Fitting a minibinder to a sigma factor surface

A site that mixes hydrocarbon with charge poses a chemical problem: a binder must cover the nonpolar side chains without leaving polar groups stripped of water and unpaired. The target here, an RNA polymerase sigma-70 factor (Sigma-E family) from Motilibacter rhizosphaerae, presented such a surface, with leucines lying among arginines and acidic residues. All structures and outcomes below were computed, and none was measured.

Target sequence: MRQPPERDEEFVAFVAATSQRLLHVAWLVCGDRHRAEDLVQTALAGTYRHWGRVRQQDAYAYARRAVLNANISWWRRLARERFVEPPELPGPDEAERSDVRESLRASLLALTARERAVVVLRYLEDLSEEQTAAELDIARGTVKSTASRALAKLRADAGAAALAEGR

Starting minibinder, 78 residues: MELIEKFEEYLAEMEEAAEAGDKEEVKKVYKAFKADYKEAKKTIPPSEQSVFGDLIMAVFFLAFKADDDDDDRRRRRR

This is the structural model for those sequences.
């Protein structure tokens, strides 16, 4: 049925199937679990509002795009306000885990919000440069240069406090 | 569960190869990992999706750092 009850059941199933993946993406790009939850809830609300227009095969990408673009806008606003505290490395509550997880998180937090989005889309979500460009609404050449800068930062100083220009 | 264990093995293999500085082995493990993860992400249970994503990013990070440390202007020493 294409009536409201069937639509709601479809959306609930979509959320159940994808929300943890979407939350993980949000956490990687924003660095704060509570804000990641807010980003995801906002993105899912927007996806529900457009549910009749968004094909089910595209719904995850639609929600993911909403998370990523909202996070980029949030960081740009905070950078203007200059009240963003430096990120702290994870505490020892993951003690004796791989050093790679601590290094990865610190290195990602040294990137700009756009750089994190590009890295996550290219390497976690396995999108091509063209697909990444379409999702972020930027030129493919911008994706390539953004990825190049992100990878250069990850190479030069994993875990160090590198200042990112405008986020 | 079986899928998560397989990818934890990829991470362990990658850690060993990276610690040994064996970049040919890093490339081989990463290539096999990429082939498997493209299919695995279609079937990973929702409750395991964030753990799976962490494993993917950790393997990518090790592969990237090991390859880059061997190429050029990067310092392999910490």
């Amino acid at each position: 049925m294409r009536q409201p009850p069937e639509r709601d059941e479809e959306f609930v199933a979509f959320v159940a199937a994808t929300s943890q993946r979407l939350l993980h993406v949000a956490w990687l790009v924003c660095g704060d679990r509570h804000r990641a939850e807010d980003l995801v809830q906002t993105a899912l609300a927007g996806t529900y509002r457009h549910w009749g227009r968004v094909r089910q095969q595209d719904a995850y990408a639609y929600a993911r795009r909403a998370v990523l673009n909202a996070n980029i806008s949030w960081w740009r606003r905070l950078a203007r306000e200059r009240f963003v505290e430096p990120p702290e490395l994870p505490g020892p509550d993951e003690a004796e885990r791989s050093d790679v997880r601590e290094s990865l998180r610190a290195s990602l937090l040294a990137l700009t919000a756009r750089e994190r989005a590009v890295v996550v889309l290219r390497y976690l979500e396995d999108l091509s440069e063209e697909q990444t460009a379409a999702e972020l609404d930027i030129a493919r050449g911008t994706v390539k240069s953004t990825a190049s800068r992100a990878l250069a930062k990850l190479r030069a100083d994993a875990g160090a406090a590198a200042l990112a220009e405008g986020r | 569960m079986e899928l998560i264990e397989k990818f934890e093995e990829y991470l362990a293999e990658m850690e060993e190869a990276a610690e040994a500085g064996d970049k040919e082995e890093v490339k081989k493990v990463y290539k096999a990992f990429k082939a498997d993860y493209k299919e695995a992400k279609k079937t990973i249970p929702p409750s395991e999706q964030s753990v799976f994503g962490d494993l993917i990013m950790a393997v990518f990070f090790l592969a990237f750092k090991a390859d880059d440390d061997d190429d050029d202007r990067r310092r392999r020493r910490r």

The binder met the target mainly through helix 3, with support from helix 2. Each variant was made from, and compared with, the best design so far, called the baseline. Residues are the binder's unless marked as the target's.

The first change, D54→Q, removed a charge from helix 3, where the aspartate hydrogen-bonded to target H24 and lay against target R101. With this change, predicted association deteriorated. The variant could not be placed reliably on the target, but an acid may have suited the neighboring arginine better than a neutral amide did.

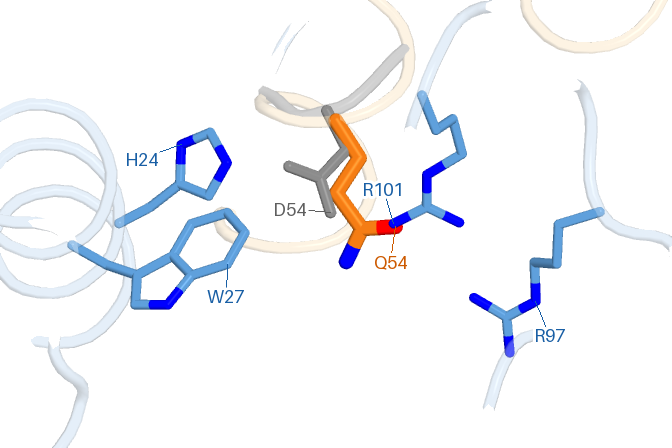
D54→Q overlaid on the baseline pose, with the old side chain gray, the new one orange, and target H24, W27, R97 and R101 blue. The close-ups each come from a single predicted structure, whose polar contacts are dashed; the text goes by what most predictions agree on, which may be fewer bonds.

I56→F + F64→M altered two helix 3 residues, the first touching target L124 and the second target L151 and R155. Against the baseline, the variant roughly tied on predicted affinity and was not kept. F56 added contact with target Y123, and M64 made a backbone hydrogen bond to target R155, while Q49 lost its bonds to the target backbone. Gains and losses may have cancelled.

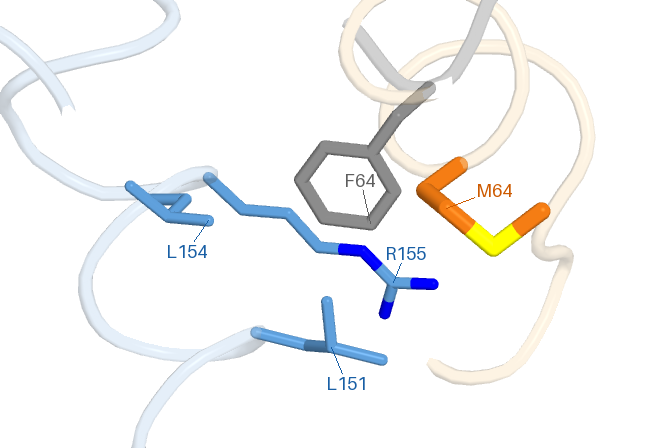
F64→M beside target L151, L154 and R155.

E15→F + Y37→V replaced a helix 1 glutamate hydrogen-bonded to target S98 and a helix 2 tyrosine bonded to the backbone of target Y123. The modelled grip was looser than before, and no dependable pose emerged. Neither new side chain could make those bonds, although either change might have been responsible.

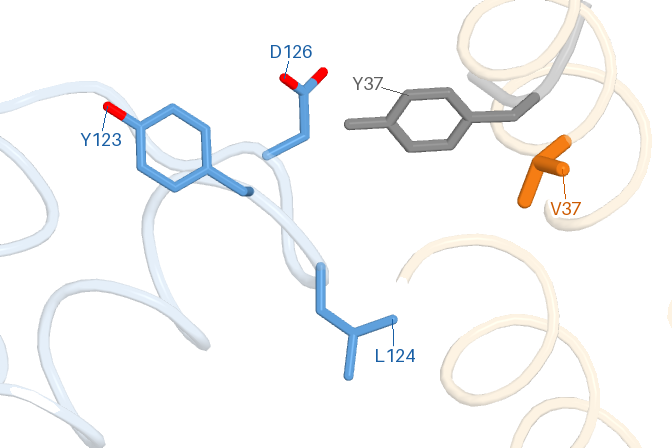
Y37→V overlaid on the baseline pose near target Y123, L124 and D126.

G53→S + D54→A + F64→D changed a glycine that grazed target H24 and L124, the aspartate bonded to target H24, and the ring against target L151 and R155. Predicted affinity was lower than the baseline's. The binding geometry was uncertain, but losing a hydrogen bond and putting a charge beside leucine were both plausible costs.

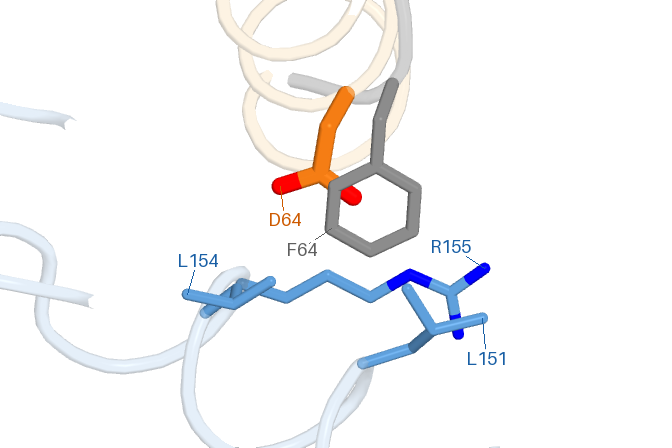
F64→D overlaid on the baseline pose near target L151, L154 and R155.

In K41→A + D54→R + F61→Y, the helix 2 lysine had bonded to the backbone of target E125, the aspartate had adjoined target H24 and R101, and the helix 3 phenylalanine had covered target V100, L104, S107 and L154. The result was a looser predicted binder with no trustworthy pose. R54 might have repelled target R101, though that effect was not isolated.

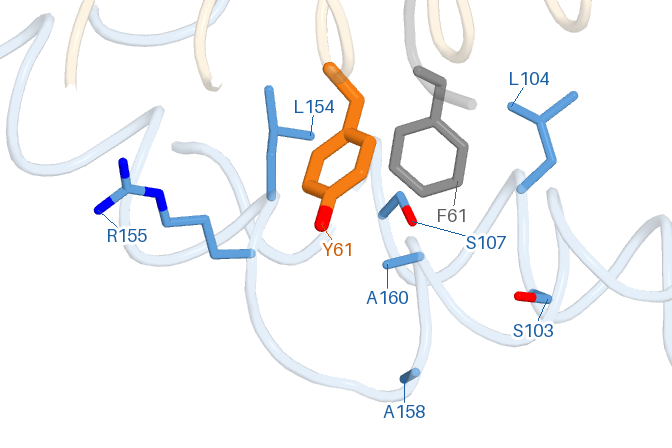
F61→Y among target S103, L104, S107, L154, R155, A158 and A160.

F64→V alone shortened the side chain resting on target L151 and R155. The prediction was far better, and this variant became the baseline. Valine kept both partners, while F60, one helical turn away, gained contact with target V119 and L154. The smaller side chain probably let the helix settle more closely against the target.

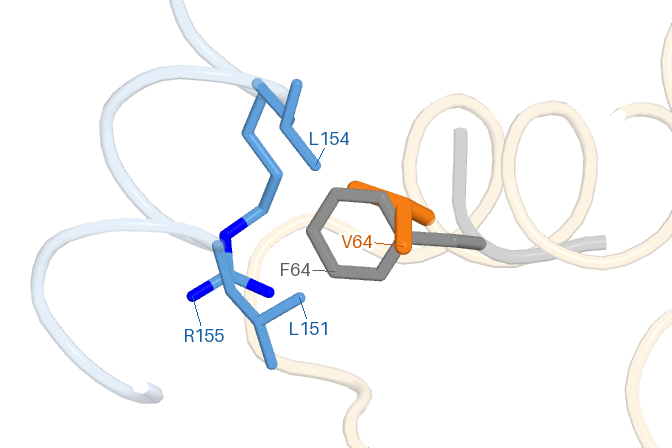
F64→V beside target L151, L154 and R155.

V51→E + R78→F changed a helix 3 residue and the end of the tail, neither in consistent contact with the target. With this pair, predicted association improved, and both were carried forward. Neither new residue found a stable partner. Q49 gained contact with target Q20 and Y37 lost contact with target D126, but these shifts did not explain the improvement.

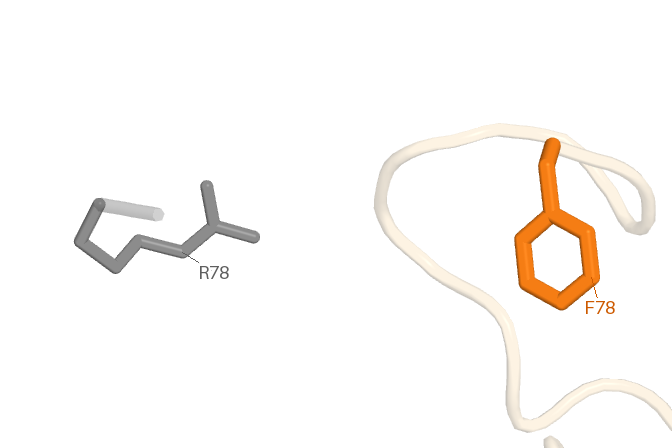
R78→F, with the earlier binder overlaid on the new pose and no target residue near enough to draw.

F61→V removed a ring that now lay across target V100, S103, L104, S107 and L154. Against the baseline, the variant won on predicted affinity and replaced it. The binder shifted, setting V61 against target L104, L108 and L154. On helix 2, K34 gained a hydrogen bond to the backbone of target Y123 and a salt bridge to target D126, and Y37 bonded to target H24, while some earlier polar contacts disappeared. A compact side chain apparently suited the leucine cluster and allowed this rearrangement.

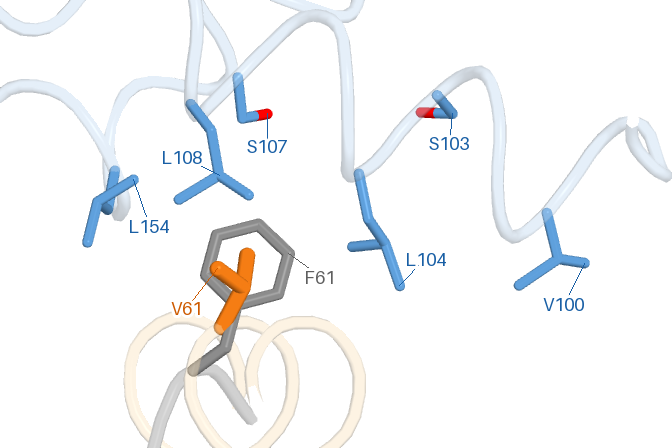
F61→V among target V100, S103, L104, S107, L108 and L154.

S50→G + F78→Y changed a helix 3 serine lying on target W27 and a tail residue that only brushed target Y123. The modelled grip was far looser than before. G50 made a backbone hydrogen bond to target H24, Y78 had no lasting contact, and the binder moved, breaking the bonds from K34 to target Y123 and from Y37 to target H24. Glycine may have destabilized the helix, although it was not tested alone.

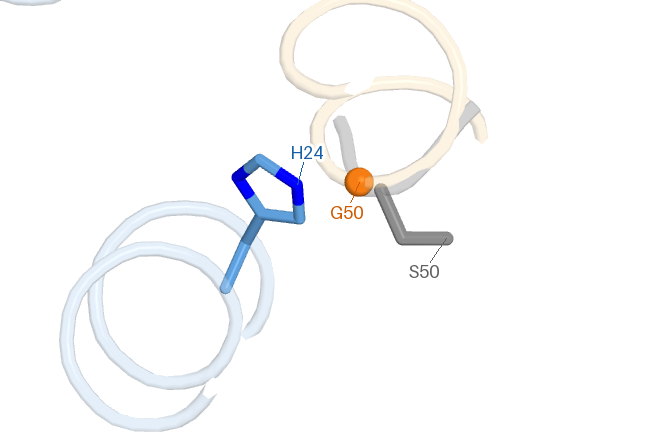
S50→G near target H24, with the earlier binder overlaid on the new pose.

E15→A + F52→Y + V64→I altered a glancing contact with target V100, a helix 3 ring against target H24, and the valine against target L151, L154 and R155. Predicted affinity was far lower than the baseline's. In a shifted pose, A15 grazed target A164, Y52 had no regular partner, and I64 kept target L151 and R155. Y37 also left target H24. Added bulk at 52 or 64 may have spoiled a close fit.

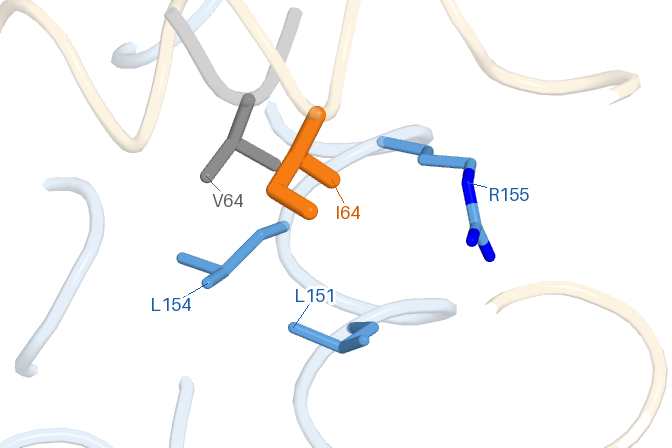
V64→I beside target L151, L154 and R155.

Y37→F + Q49→E + F60→P changed two hydrogen-bond partners of target H24 and the ring covering target V119 and Y123. The resulting binder was predicted to be far looser and could not be positioned with confidence. Proline lacks the backbone NH that a helix needs and was a likely contributor, but the lost hydroxyl and added charge could also have mattered.

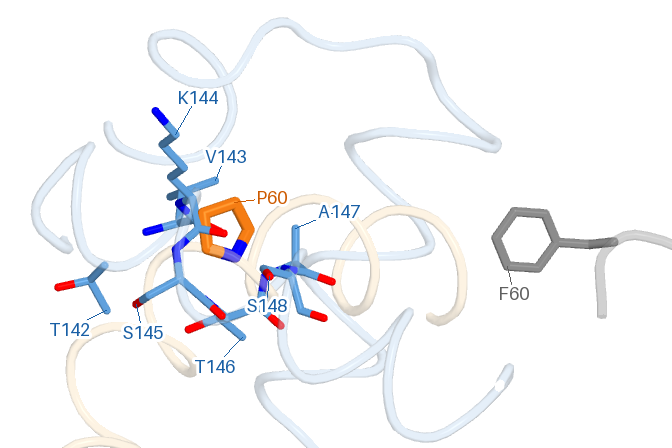
F60→P overlaid on the baseline pose, with target T142 through S148 drawn.

D68→L replaced an aspartate in the loop after helix 3 that rested against target R155. The prediction was far worse. L68 made a backbone hydrogen bond to that arginine, but the binder moved, separating Y37 from target H24 and breaking the bond from K34 to target Y123. The acid had probably helped position the binder through attraction to the arginine.

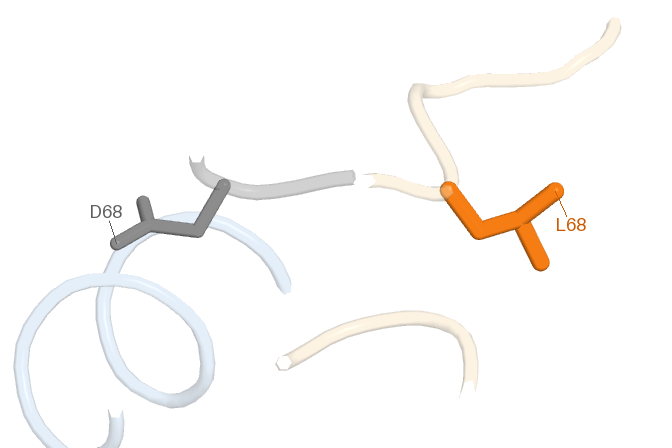
D68→L, with the earlier binder overlaid on the new pose and no target residue near enough to draw.

Y37→W + S50→E enlarged the residue touching target H24 and L124 and put a charge on the one touching target W27. With these changes, predicted association deteriorated sharply. In the altered pose, W37 had no persistent contact, E50 lay against target Q20, R21 and H24, and K34 lost both polar links. Either the larger ring or the new acid may have been incompatible with the earlier arrangement.

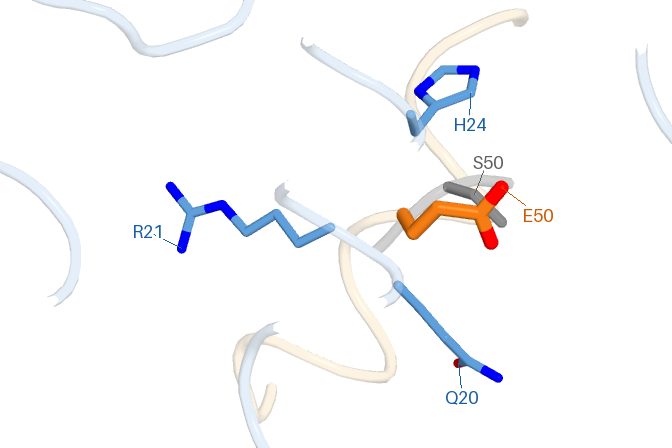
S50→E near target Q20, R21 and H24, with the earlier binder overlaid on the new pose.

K65→L removed a helix 3 lysine that touched target L104, hydrogen-bonded to target S107 and the backbone of target L154, and formed a salt bridge with target D157. Against the baseline, the variant lost heavily on predicted affinity. The binder shifted, and L65 lay against target L154, R155, A158 and G159. This packing seemingly could not replace the bonds made by the amino group.

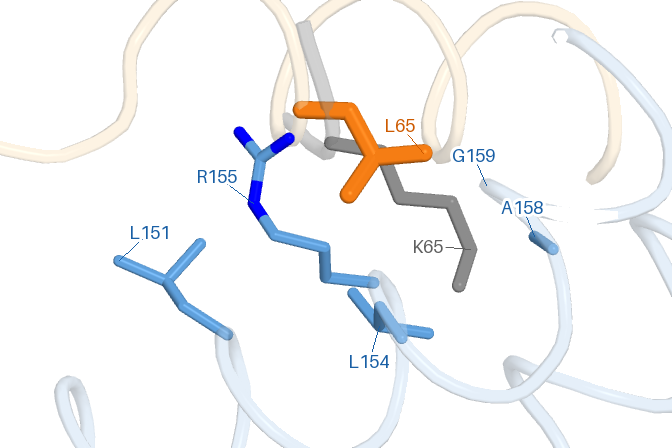
K65→L near target L151, L154, R155, A158 and G159, with the earlier binder overlaid on the new pose.

Q49→F + S50→T + M57→L changed three helix 3 residues. The glutamine had bonded to target H24 and the backbone of target Q20, the serine had touched target W27, and the methionine had touched target L28 and L108. The modelled grip was tighter than before, and the changes were kept. F49 spread across target L23, H24, W27 and R33, T50 made hydrogen bonds with target W27 and R33, and L57 retained both leucine partners. D54 also gained a bond to target W27. Fuller engagement of this tryptophan probably helped, though no single change could be credited.

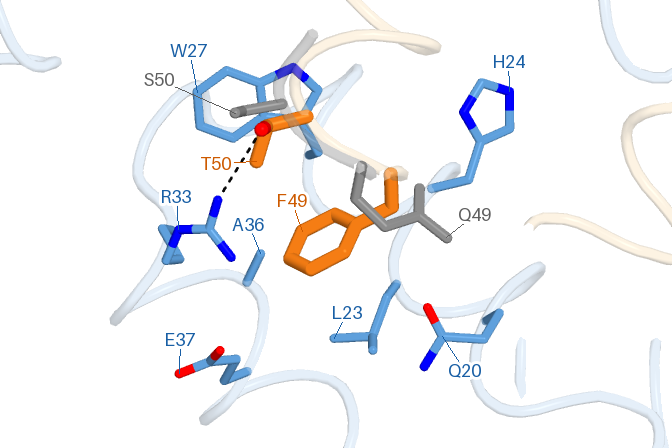
Q49→F + S50→T among target Q20, L23, H24, W27, R33, A36 and E37.

The best design overall carried Q49→F + S50→T + V51→E + M57→L + F61→V + F64→V + R78→F and was predicted to bind far better than the start, with a confidently modelled interface.

Final sequence: MELIEKFEEYLAEMEEAAEAGDKEEVKKVYKAFKADYKEAKKTIPPSEFTEFGDLILAVFVLAVKADDDDDDRRRRRF

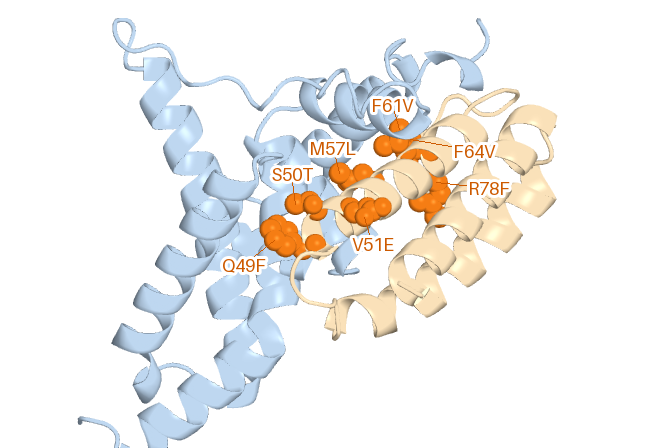
The final complex, with the target pale blue, the binder pale orange, and side chains that differ from the start as orange spheres.

For this target, the predictions favored a closely fitted nonpolar face on helix 3. The clearest evidence was for valine over phenylalanine at 64, against target L151 and R155, and at 61, against target L104 and L154. F60 lay on target V119 and Y123, while F49 and T50 around target W27 and L57 against target L28 and L108 were supported only as a group.

The predictions also favored keeping the polar residues around that face: an acid at 54, finally paired with target R105, a lysine at 65 bonding to the target backbone, and an acid at 68 beside target R155. A single neutral replacement at each lowered predicted affinity. The helix 2 bonds from K34 and Y37 were often lost in poorer variants and appeared worth preserving. Glycine at 50, proline at 60 and replacements of Y37 looked best avoided, although each was tested only alongside other changes.